Biochemist: The target is a phage tail assembly protein from Campylobacter: MAKAKSNVVEENGNQYTVIALSDGREIKIRHPKGKDLRFAMNGSGGNDADIVFKLSSTLTCLSLDELDELQAKDCSLIIKEVAAFLA

The starting antibody Fv, with heavy (HC) and light (LC) chains each numbered sequentially, is: VH: QVQLVQSGAEVKKPGASVKVSCKGSGYFVGYSTIHWVRQAPGQRLEWIGEIFMLFADTYYNQKFKGRVTLTVDISASTAYMELSSLRSEDTAVYYCAREYSKPGEPSRLDVWGQGTLVTVSS VL: DVVMTQSPLSLPVTPGEPASISCRSSQSLLDSNGNNYLNWYLQKPGQSPQLLIYGGSNRASGVPDRFSGSGSGTDFTLKISRVEAEDVGVYYCMQNLAYPPTFGQGTKVEIK

A model of the two together, with the target as the first chain:
């Protein structure tokens, strides 16, 4: 079984990681800038898990509610990709 | 600095189970995937499985089908590997290792625990 | 499983001389983005493995520049330009493109 892979594409001066969800949707994760990180930290109370969820919401343009409603495997995939920017 | 510290050596009889811990420090463990790799005496390294800590999302080597369970305790910054129905050929040093990657780069295991010797003897 | 084959399996070296280790995979390790999923590790005597090279050619943090990796697809090489006493140990290549990730047999480098 091949490991899940993601592609990096460039559009209009921004880089995106493109991943496929289990339902066949493609999700674009915009690569963050410093302002995205600062925004994610603001209002998260310093909670590392909350920071990565808020950042994921910003970078995917999915609301936190939409992220919460994904299949666990799909949410995990998105969060894992975004967490790589925080590591 | 990022560290992974494993539990101490174990001696087990065939048919028993062993649970090895791997505690991370110097970073939030929920952002990472922890891999488990073993090395029997004089043998090559063998991959056991991986777990994305925040979601406890796992993949296992089919060679261990049904005998290995990976779990996490995020509040303790600790990953666990449990191997059941032990056989003498399971005698090995068991390592945990952290996966690191950046988007657009291939992943790698950048930090390794010190290893846990598990001896299975009749 | 992807088979990783190293040569030589034993490599006695004289300090100050170069060393070269080959690794071949049974399938290409190149992904659609042009990345090779081939890593090199060194396991010094009595120690856990440590990362030397990732992506076929990128040195990990803190790794001296006498270590270099090259190759792509199925054939990879690790070179040590001038072997030092601290370089002894077993060198492993590893692929992590396909499940399960797999390692080569190892190349034992020792001072003669």
């Amino acid at each position: 079984m091949a490991k899940a892979k993601s592609n990096v594409v460039e559009e209009n001066g921004n880089q995106y990681t493109v991943i496929a969800l289990s339902d066949g949707r493609e999700i674009k994760i915009r690569h963050p800038k410093g302002k995205d990180l600062r925004f994610a930290m603001n209002g998260s109370g310093g909670n590392d898990a909350d920071i990565v969820f808020k950042l994921s919401s910003t970078l995917t343009c999915l609301s936190l509610d939409e992220l919460d409603e994904l299949q666990a495997k799909d949410c995990s995939l998105i969060i894992k990709e975004v967490a790589a920017f925080l590591a | 600095q990022v560290q992974l510290v494993q539990s101490g050596a174990e001696v087990k009889k065939p048919g028993a189970s062993v649970k090895v811990s791997c505690k991370g420090s110097g970073y939030f463990v929920g952002y990472s995937t922890i891999h488990w790799v073993r090395q029997a005496p004089g043998q090559r390294l063998e991959w056991i499985g991986e777990i994305f800590m925040l979601f406890a999302d796992t993949y296992y080597n089919q060679k261990f089908k049904g005998r290995v369970t990976l779990t996490v305790d995020i509040s303790a910054s600790t990953a666990y590997m449990e191997l059941s129905s032990l056989r003498s050929e399971d005698t090995a040093v068991y390592y945990c290792a952290r996966e690191y990657s950046k988007p657009g780069e291939p992943s790698r295991l950048d930090v390794w625990g010190q290893g846990t010797l598990v001896t299975v003897s009749s | 499983d992807v088979v990783m084959t190293q040569s030589p399996l034993s490599l006695p070296v004289t300090p100050g001389e170069p060393a070269s280790i080959s690794c071949r995979s049974s399938q290409s390790l190149l992904d659609s983005n042009g990345n090779n999923y081939l890593n090199w590790y060194l396991q010094k005597p009595g120690q856990s493995p440590q990362l030397l090279i990732y992506g076929g050619s990128n040195r990990a943090s803190g790794v001296p520049d006498r270590f270099s990796g090259s190759g792509s697809g199925t054939d990879f090489t690790l070179k040590i330009s001038r072997v030092e006493a601290e370089d002894v140990g077993v060198y492993y290549c590893m692929q992590n493109l396909a499940y399960p990730p797999t390692f080569g047999q190892g190349t034992k480098v020792e001072i003669k």

Structural biologist: All structures and outcomes here come from computed predictions, not from measurements.

Biochemist: What happens with HC E50Q and D57Y together in CDR-H2?

Structural biologist: Predicted binding is greatly reduced. Originally, HC E50 and D57 form salt bridges with target K80 and K73, and D57 also hydrogen-bonds to target S76. The variant has no reliable pose, so lost charge pairing is only a possible explanation.

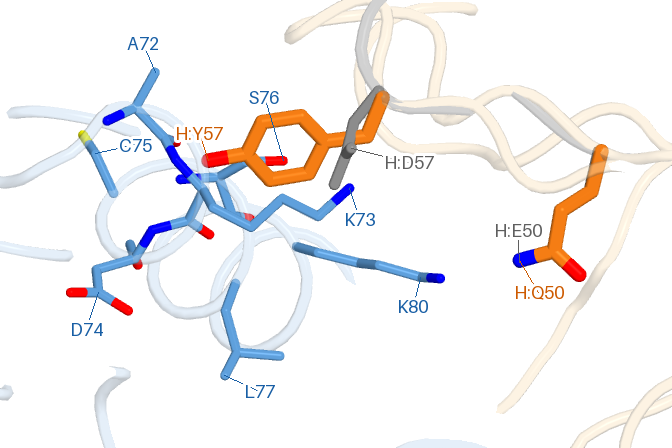
HC E50Q and D57Y overlaid on the earlier pose near target K73, S76 and K80, with old side chains gray, new ones orange and target residues blue. Throughout, dashed lines are the polar contacts of just the one model drawn; the description keeps to bonds found in a majority of the models.

Biochemist: What about HC S101H in CDR-H3?

Structural biologist: Predicted binding is essentially unchanged, and the start remains the reference. Serine grazes target A84; histidine rests against it more fully, without evident benefit.

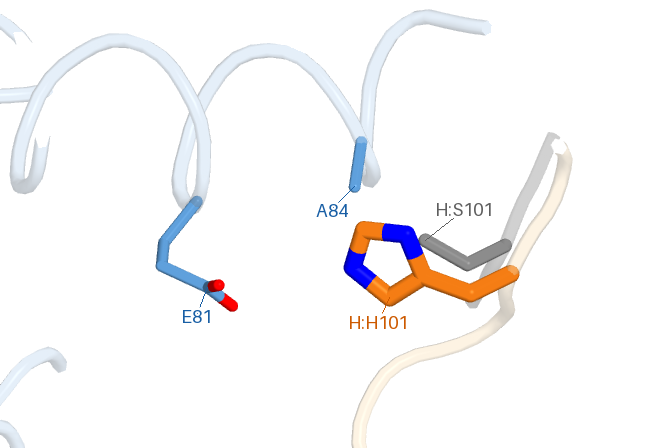
HC S101H beside target E81 and A84.

Biochemist: And LC D31H in CDR-L1?

Structural biologist: That is expected to reduce affinity. The aspartate has no consistent target contact and the variant cannot be placed confidently, so the contacts offer no explanation.

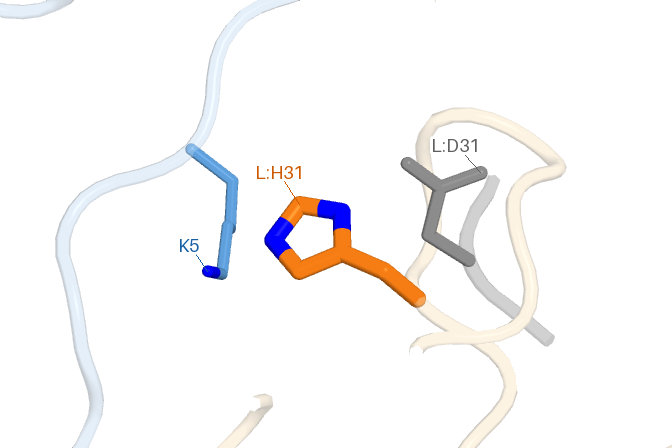
LC D31H near target K5.

Biochemist: How does HC F55V in CDR-H2 fare?

Structural biologist: This design is predicted to bind more tightly and becomes the reference. Phenylalanine lies against target F53, C75, S76 and I79, whereas valine only brushes S76. However, HC L54 now meets target V52, and HC T58 and Y59 reach target K73, although HC Y31 loses target D48. A smaller side chain may let the loop settle better.

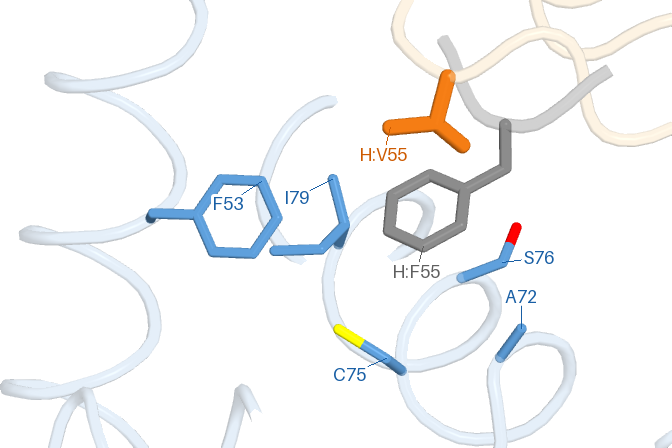
HC F55V with target F53, C75, S76 and I79.

Biochemist: What does HC S101H do on this background?

Structural biologist: Here it is expected to enhance affinity, and it is kept. Serine's glancing contact with target A84 gives way to histidine packing against target K80 and E81 and hydrogen-bonding to E81, though HC E50 loses its bridge to K80. The change's value apparently depends on how neighbouring loops sit.

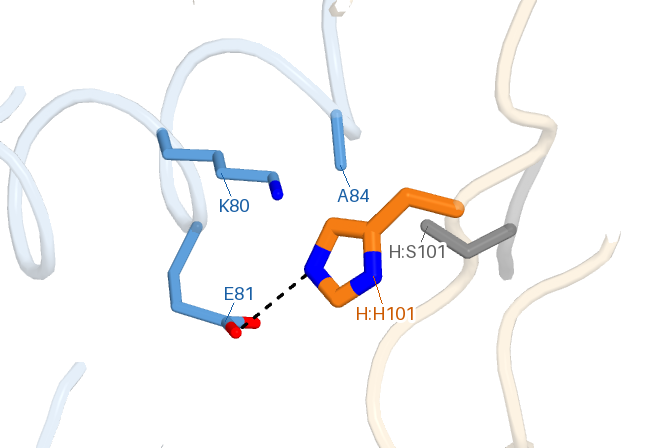
HC S101H with target K80, E81 and A84.

Biochemist: Suppose CDR-H2 takes HC L54W and T58Y?

Structural biologist: The pair is predicted to be severely damaging. Tryptophan keeps leucine's contacts with target D48, A49 and V52 and adds I79, while tyrosine preserves the backbone hydrogen bond to target K73. Yet HC Y59 and H101 lose their packing against target K73 and K80. Extra bulk may displace neighbours, but neither change is isolated.

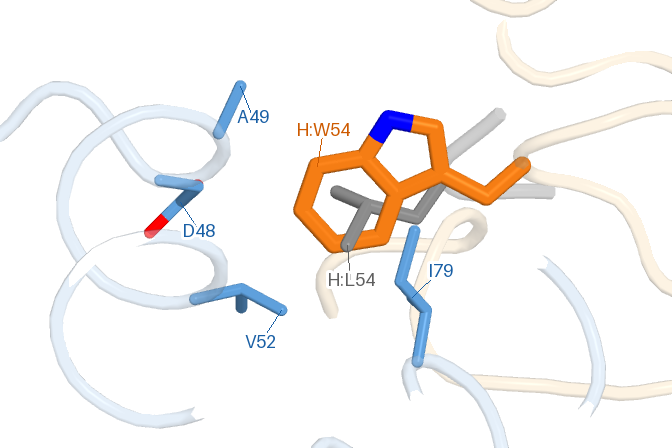
HC L54W among target D48, A49, V52 and I79.

Biochemist: What of HC P103L in CDR-H3 with LC D31Q?

Structural biologist: That design is predicted to bind much more weakly. Proline fits against target T17, A84 and F85; leucine retains only F85 and adds target H31. LC D31 by now leans on target K5, which glutamine hardly reaches. Losing proline's rigidity could contribute.

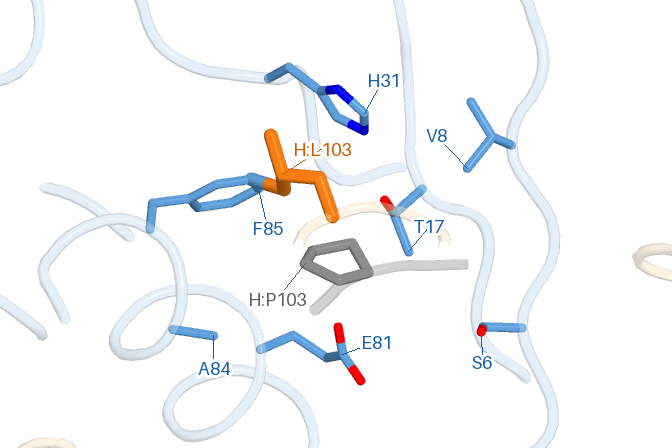
HC P103L with target T17, H31, A84 and F85.

Biochemist: And HC D57Q alone?

Structural biologist: It is predicted to be tolerated, with no gain, so the reference stands. Glutamine still sits against target K73 and S76 but loses the salt bridge and hydrogen bond, suggesting that those bonds are dispensable here.

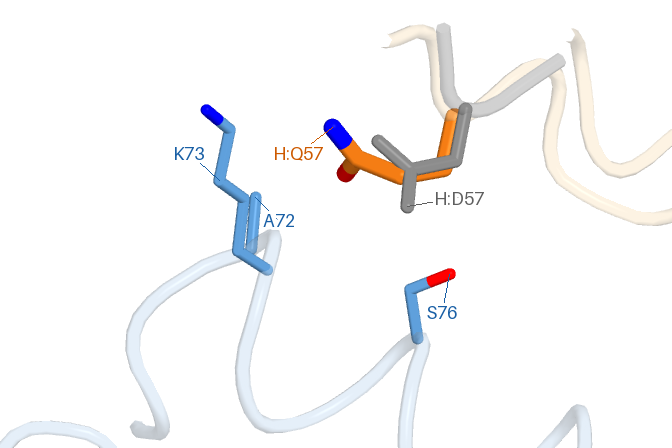
HC D57Q beside target K73 and S76.

Biochemist: How about HC V55T?

Structural biologist: Predicted binding is reduced. Valine skims target F53, S76 and I79, while the similarly sized threonine hydrogen-bonds to S76 and packs more closely there and at I79. Meanwhile HC L54, Y59 and P103 each lose a contact, so the hydroxyl may draw the loop into a poorer position.

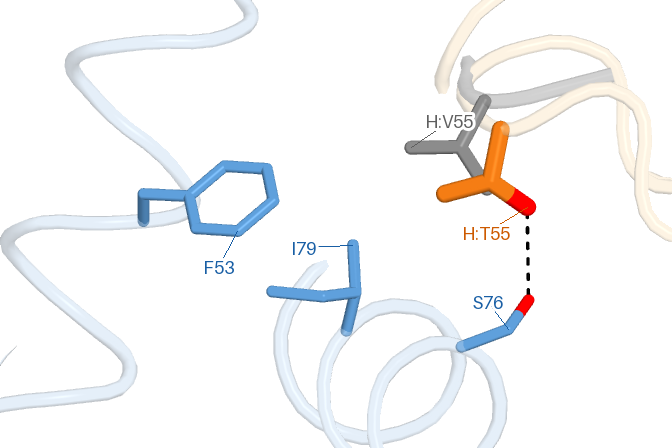
HC V55T with target F53, S76 and I79.

Biochemist: What follows from HC Y100H in CDR-H3 plus LC Y99W in CDR-L3?

Structural biologist: Predicted binding stays about level, and neither is kept. Neither residue at HC 100 steadily engages the target. At LC 99, both rings lie against target M1 and K3, and the hydrogen bond to M1 persists because it joins backbones.

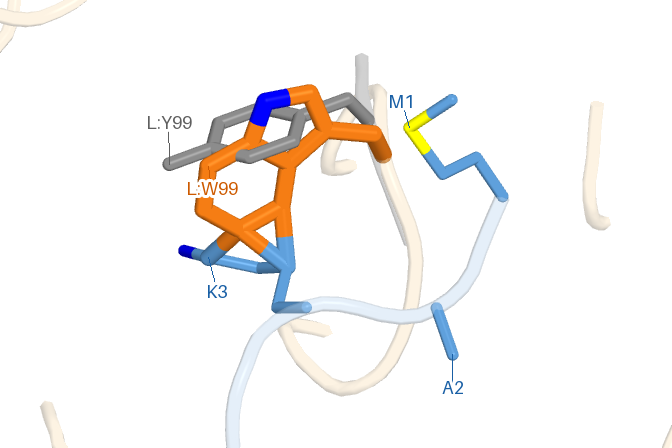
LC Y99W alongside target M1, A2 and K3.

Biochemist: And HC F28K with G30S in CDR-H1?

Structural biologist: Together they are predicted to be advantageous, giving a new reference. Phenylalanine merely rests on target D48, whereas lysine forms a salt bridge with it. Serine adds a hydrogen bond to D48 where glycine had no stable contact, and HC Y31 bonds to it too. Positive charge and hydrogen-bond donors plausibly suit this carboxylate, though the credit cannot be divided.

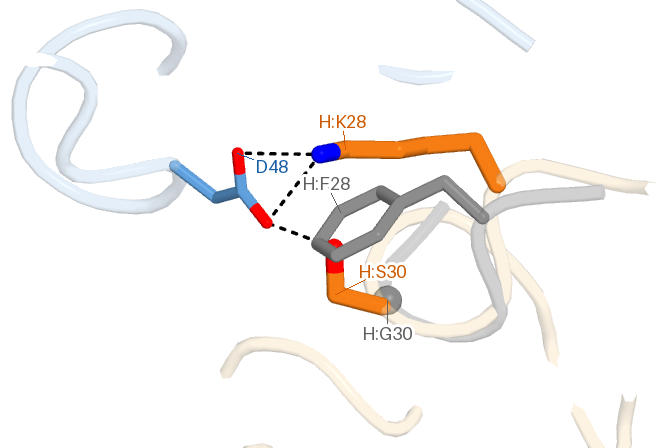
HC F28K and G30S around target D48.

Biochemist: What about LC D31H combined with LC P101D in CDR-L3?

Structural biologist: Predicted binding is improved, and both carry forward. Histidine contacts target K5, as aspartate did. LC D101 makes a salt bridge with target K3 where proline had no lasting contact, and LC Y37 and N96 gain contacts with K5. The bridge is a tempting explanation, since D31H alone fared poorly, but that was on another background.

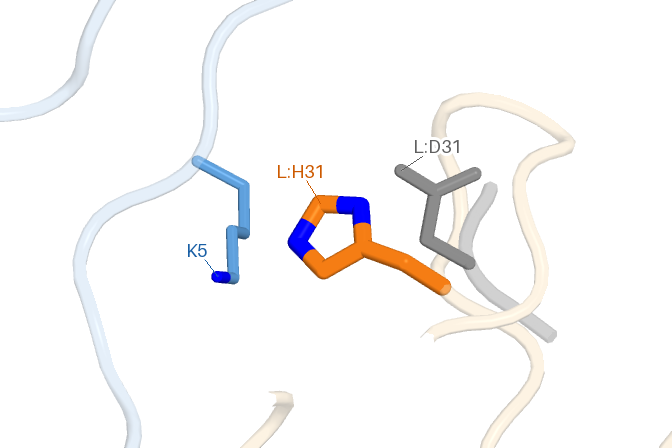
LC D31H beside target K5.

Biochemist: How does HC T33Y in CDR-H1 compare?

Structural biologist: It is expected to reduce affinity sharply. Threonine scarcely reaches target K80; tyrosine presses against it, while HC E50 loses its restored bridge to K80 and HC F52 loses target A83. The ring probably crowds this site.

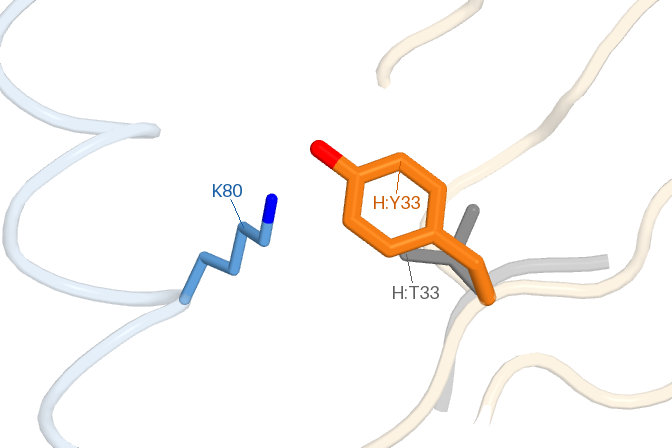
HC T33Y next to target K80.

Biochemist: What happens with HC L54K and, in CDR-L3, LC A98T?

Structural biologist: The design is predicted to bind more weakly. Lysine gives up leucine's packing against target D48, A49 and V52, only grazing D48 and I79. Threonine firms up alanine's faint contact with target M1. Lost hydrophobic packing seems the likelier cause, and no salt bridge to D48 compensates.

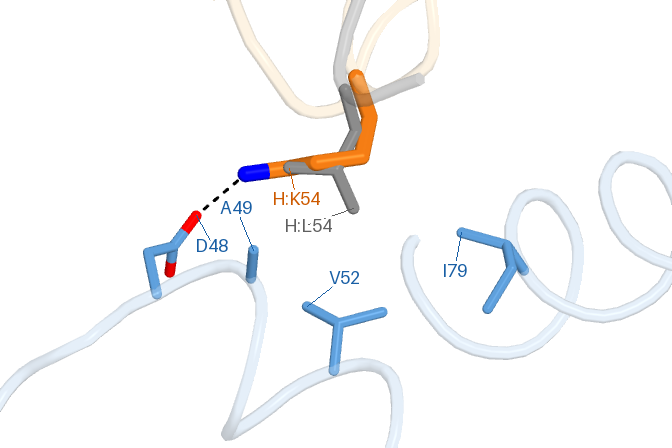
HC L54K near target D48, A49, V52 and I79.

Biochemist: And HC Y31L in CDR-H1?

Structural biologist: That change is predicted to be neutral, so tyrosine stays. Leucine loses the hydrogen bond to target D48 and the contact with V52, but still covers target D48, A83, L86 and A87. That packing appears sufficient.

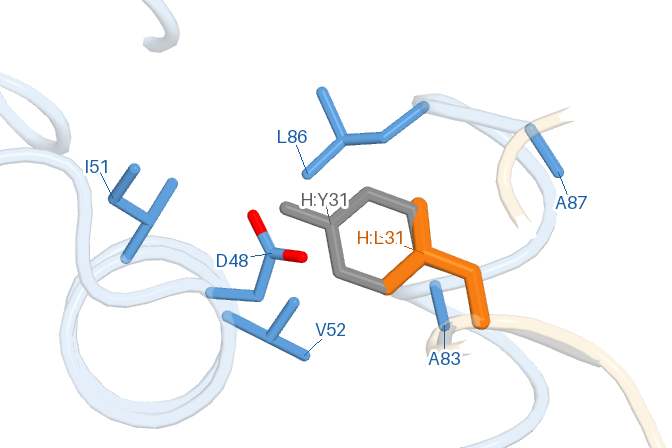
HC Y31L among target D48, V52, A83, L86 and A87.

Biochemist: What does LC Y99F do?

Structural biologist: It leaves predicted binding practically unchanged and is not adopted. Phenylalanine keeps the backbone bond to target M1 and the packing against M1 and K3, so the hydroxyl seems unnecessary.

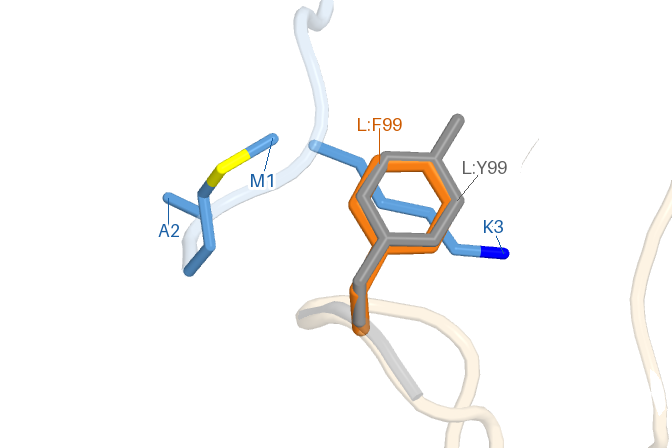
LC Y99F with target M1, A2 and K3.

Biochemist: How about HC K28Y with F52Q in CDR-H2?

Structural biologist: These are predicted to be strongly damaging. Tyrosine trades the salt bridge with target D48 for a marginal contact with L86. Glutamine retains phenylalanine's contact with target K80 but loses I79 and A83. Either loss, charge pairing or hydrophobic cover, could be responsible.

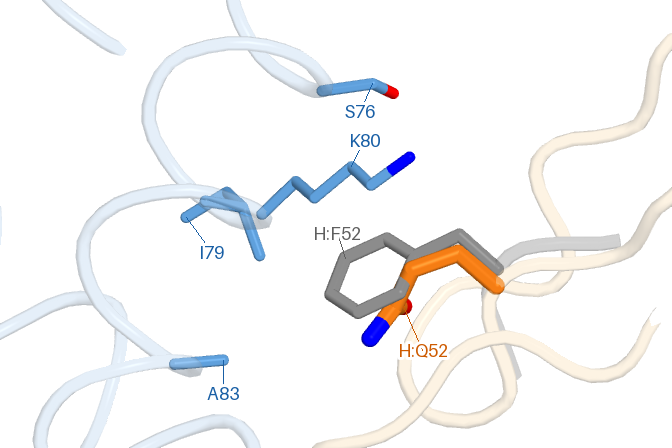
HC F52Q with target S76, I79, K80 and A83.

Biochemist: Which design is best overall?

Structural biologist: The one carrying HC F28K, G30S, F55V and S101H with LC D31H and P101D. It has a confidently modelled interface and is predicted to bind far more tightly than the start: VH: QVQLVQSGAEVKKPGASVKVSCKGSGYKVSYSTIHWVRQAPGQRLEWIGEIFMLVADTYYNQKFKGRVTLTVDISASTAYMELSSLRSEDTAVYYCAREYHKPGEPSRLDVWGQGTLVTVSS VL: DVVMTQSPLSLPVTPGEPASISCRSSQSLLHSNGNNYLNWYLQKPGQSPQLLIYGGSNRASGVPDRFSGSGSGTDFTLKISRVEAEDVGVYYCMQNLAYPDTFGQGTKVEIK

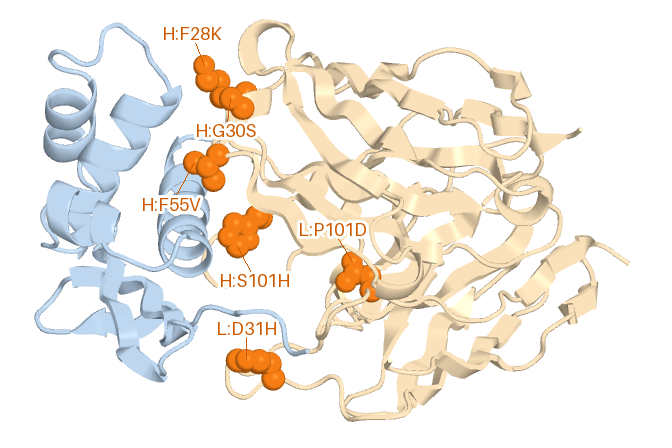
The final complex, with the target pale blue, the binder pale orange and side chains differing from the start as orange spheres.

Biochemist: So what does this target want from a binder?

Structural biologist: The predictions favor complementary partners for its charges: HC K28 and S30 at target D48, HC E50 and E99 at target K80, HC H101 at target E81, and LC D101 at target K3. They also favor hydrophobic packing along its helices from HC F52, L54 and P103, with tyrosine or leucine at HC 31. At the target's N-terminus, LC L97 and Y99 supply backbone hydrogen bonds, and several aromatic side chains appear acceptable at LC 99. HC 57 accepts aspartate or glutamine, while HC 55 does best with small, nonpolar valine.

The predictions argue against a bulky ring at HC 33 or 55 and, less certainly because the changes came in pairs, against replacing HC K28, E50, F52, L54 or P103. An added contact is not enough if it costs neighbouring residues their fit.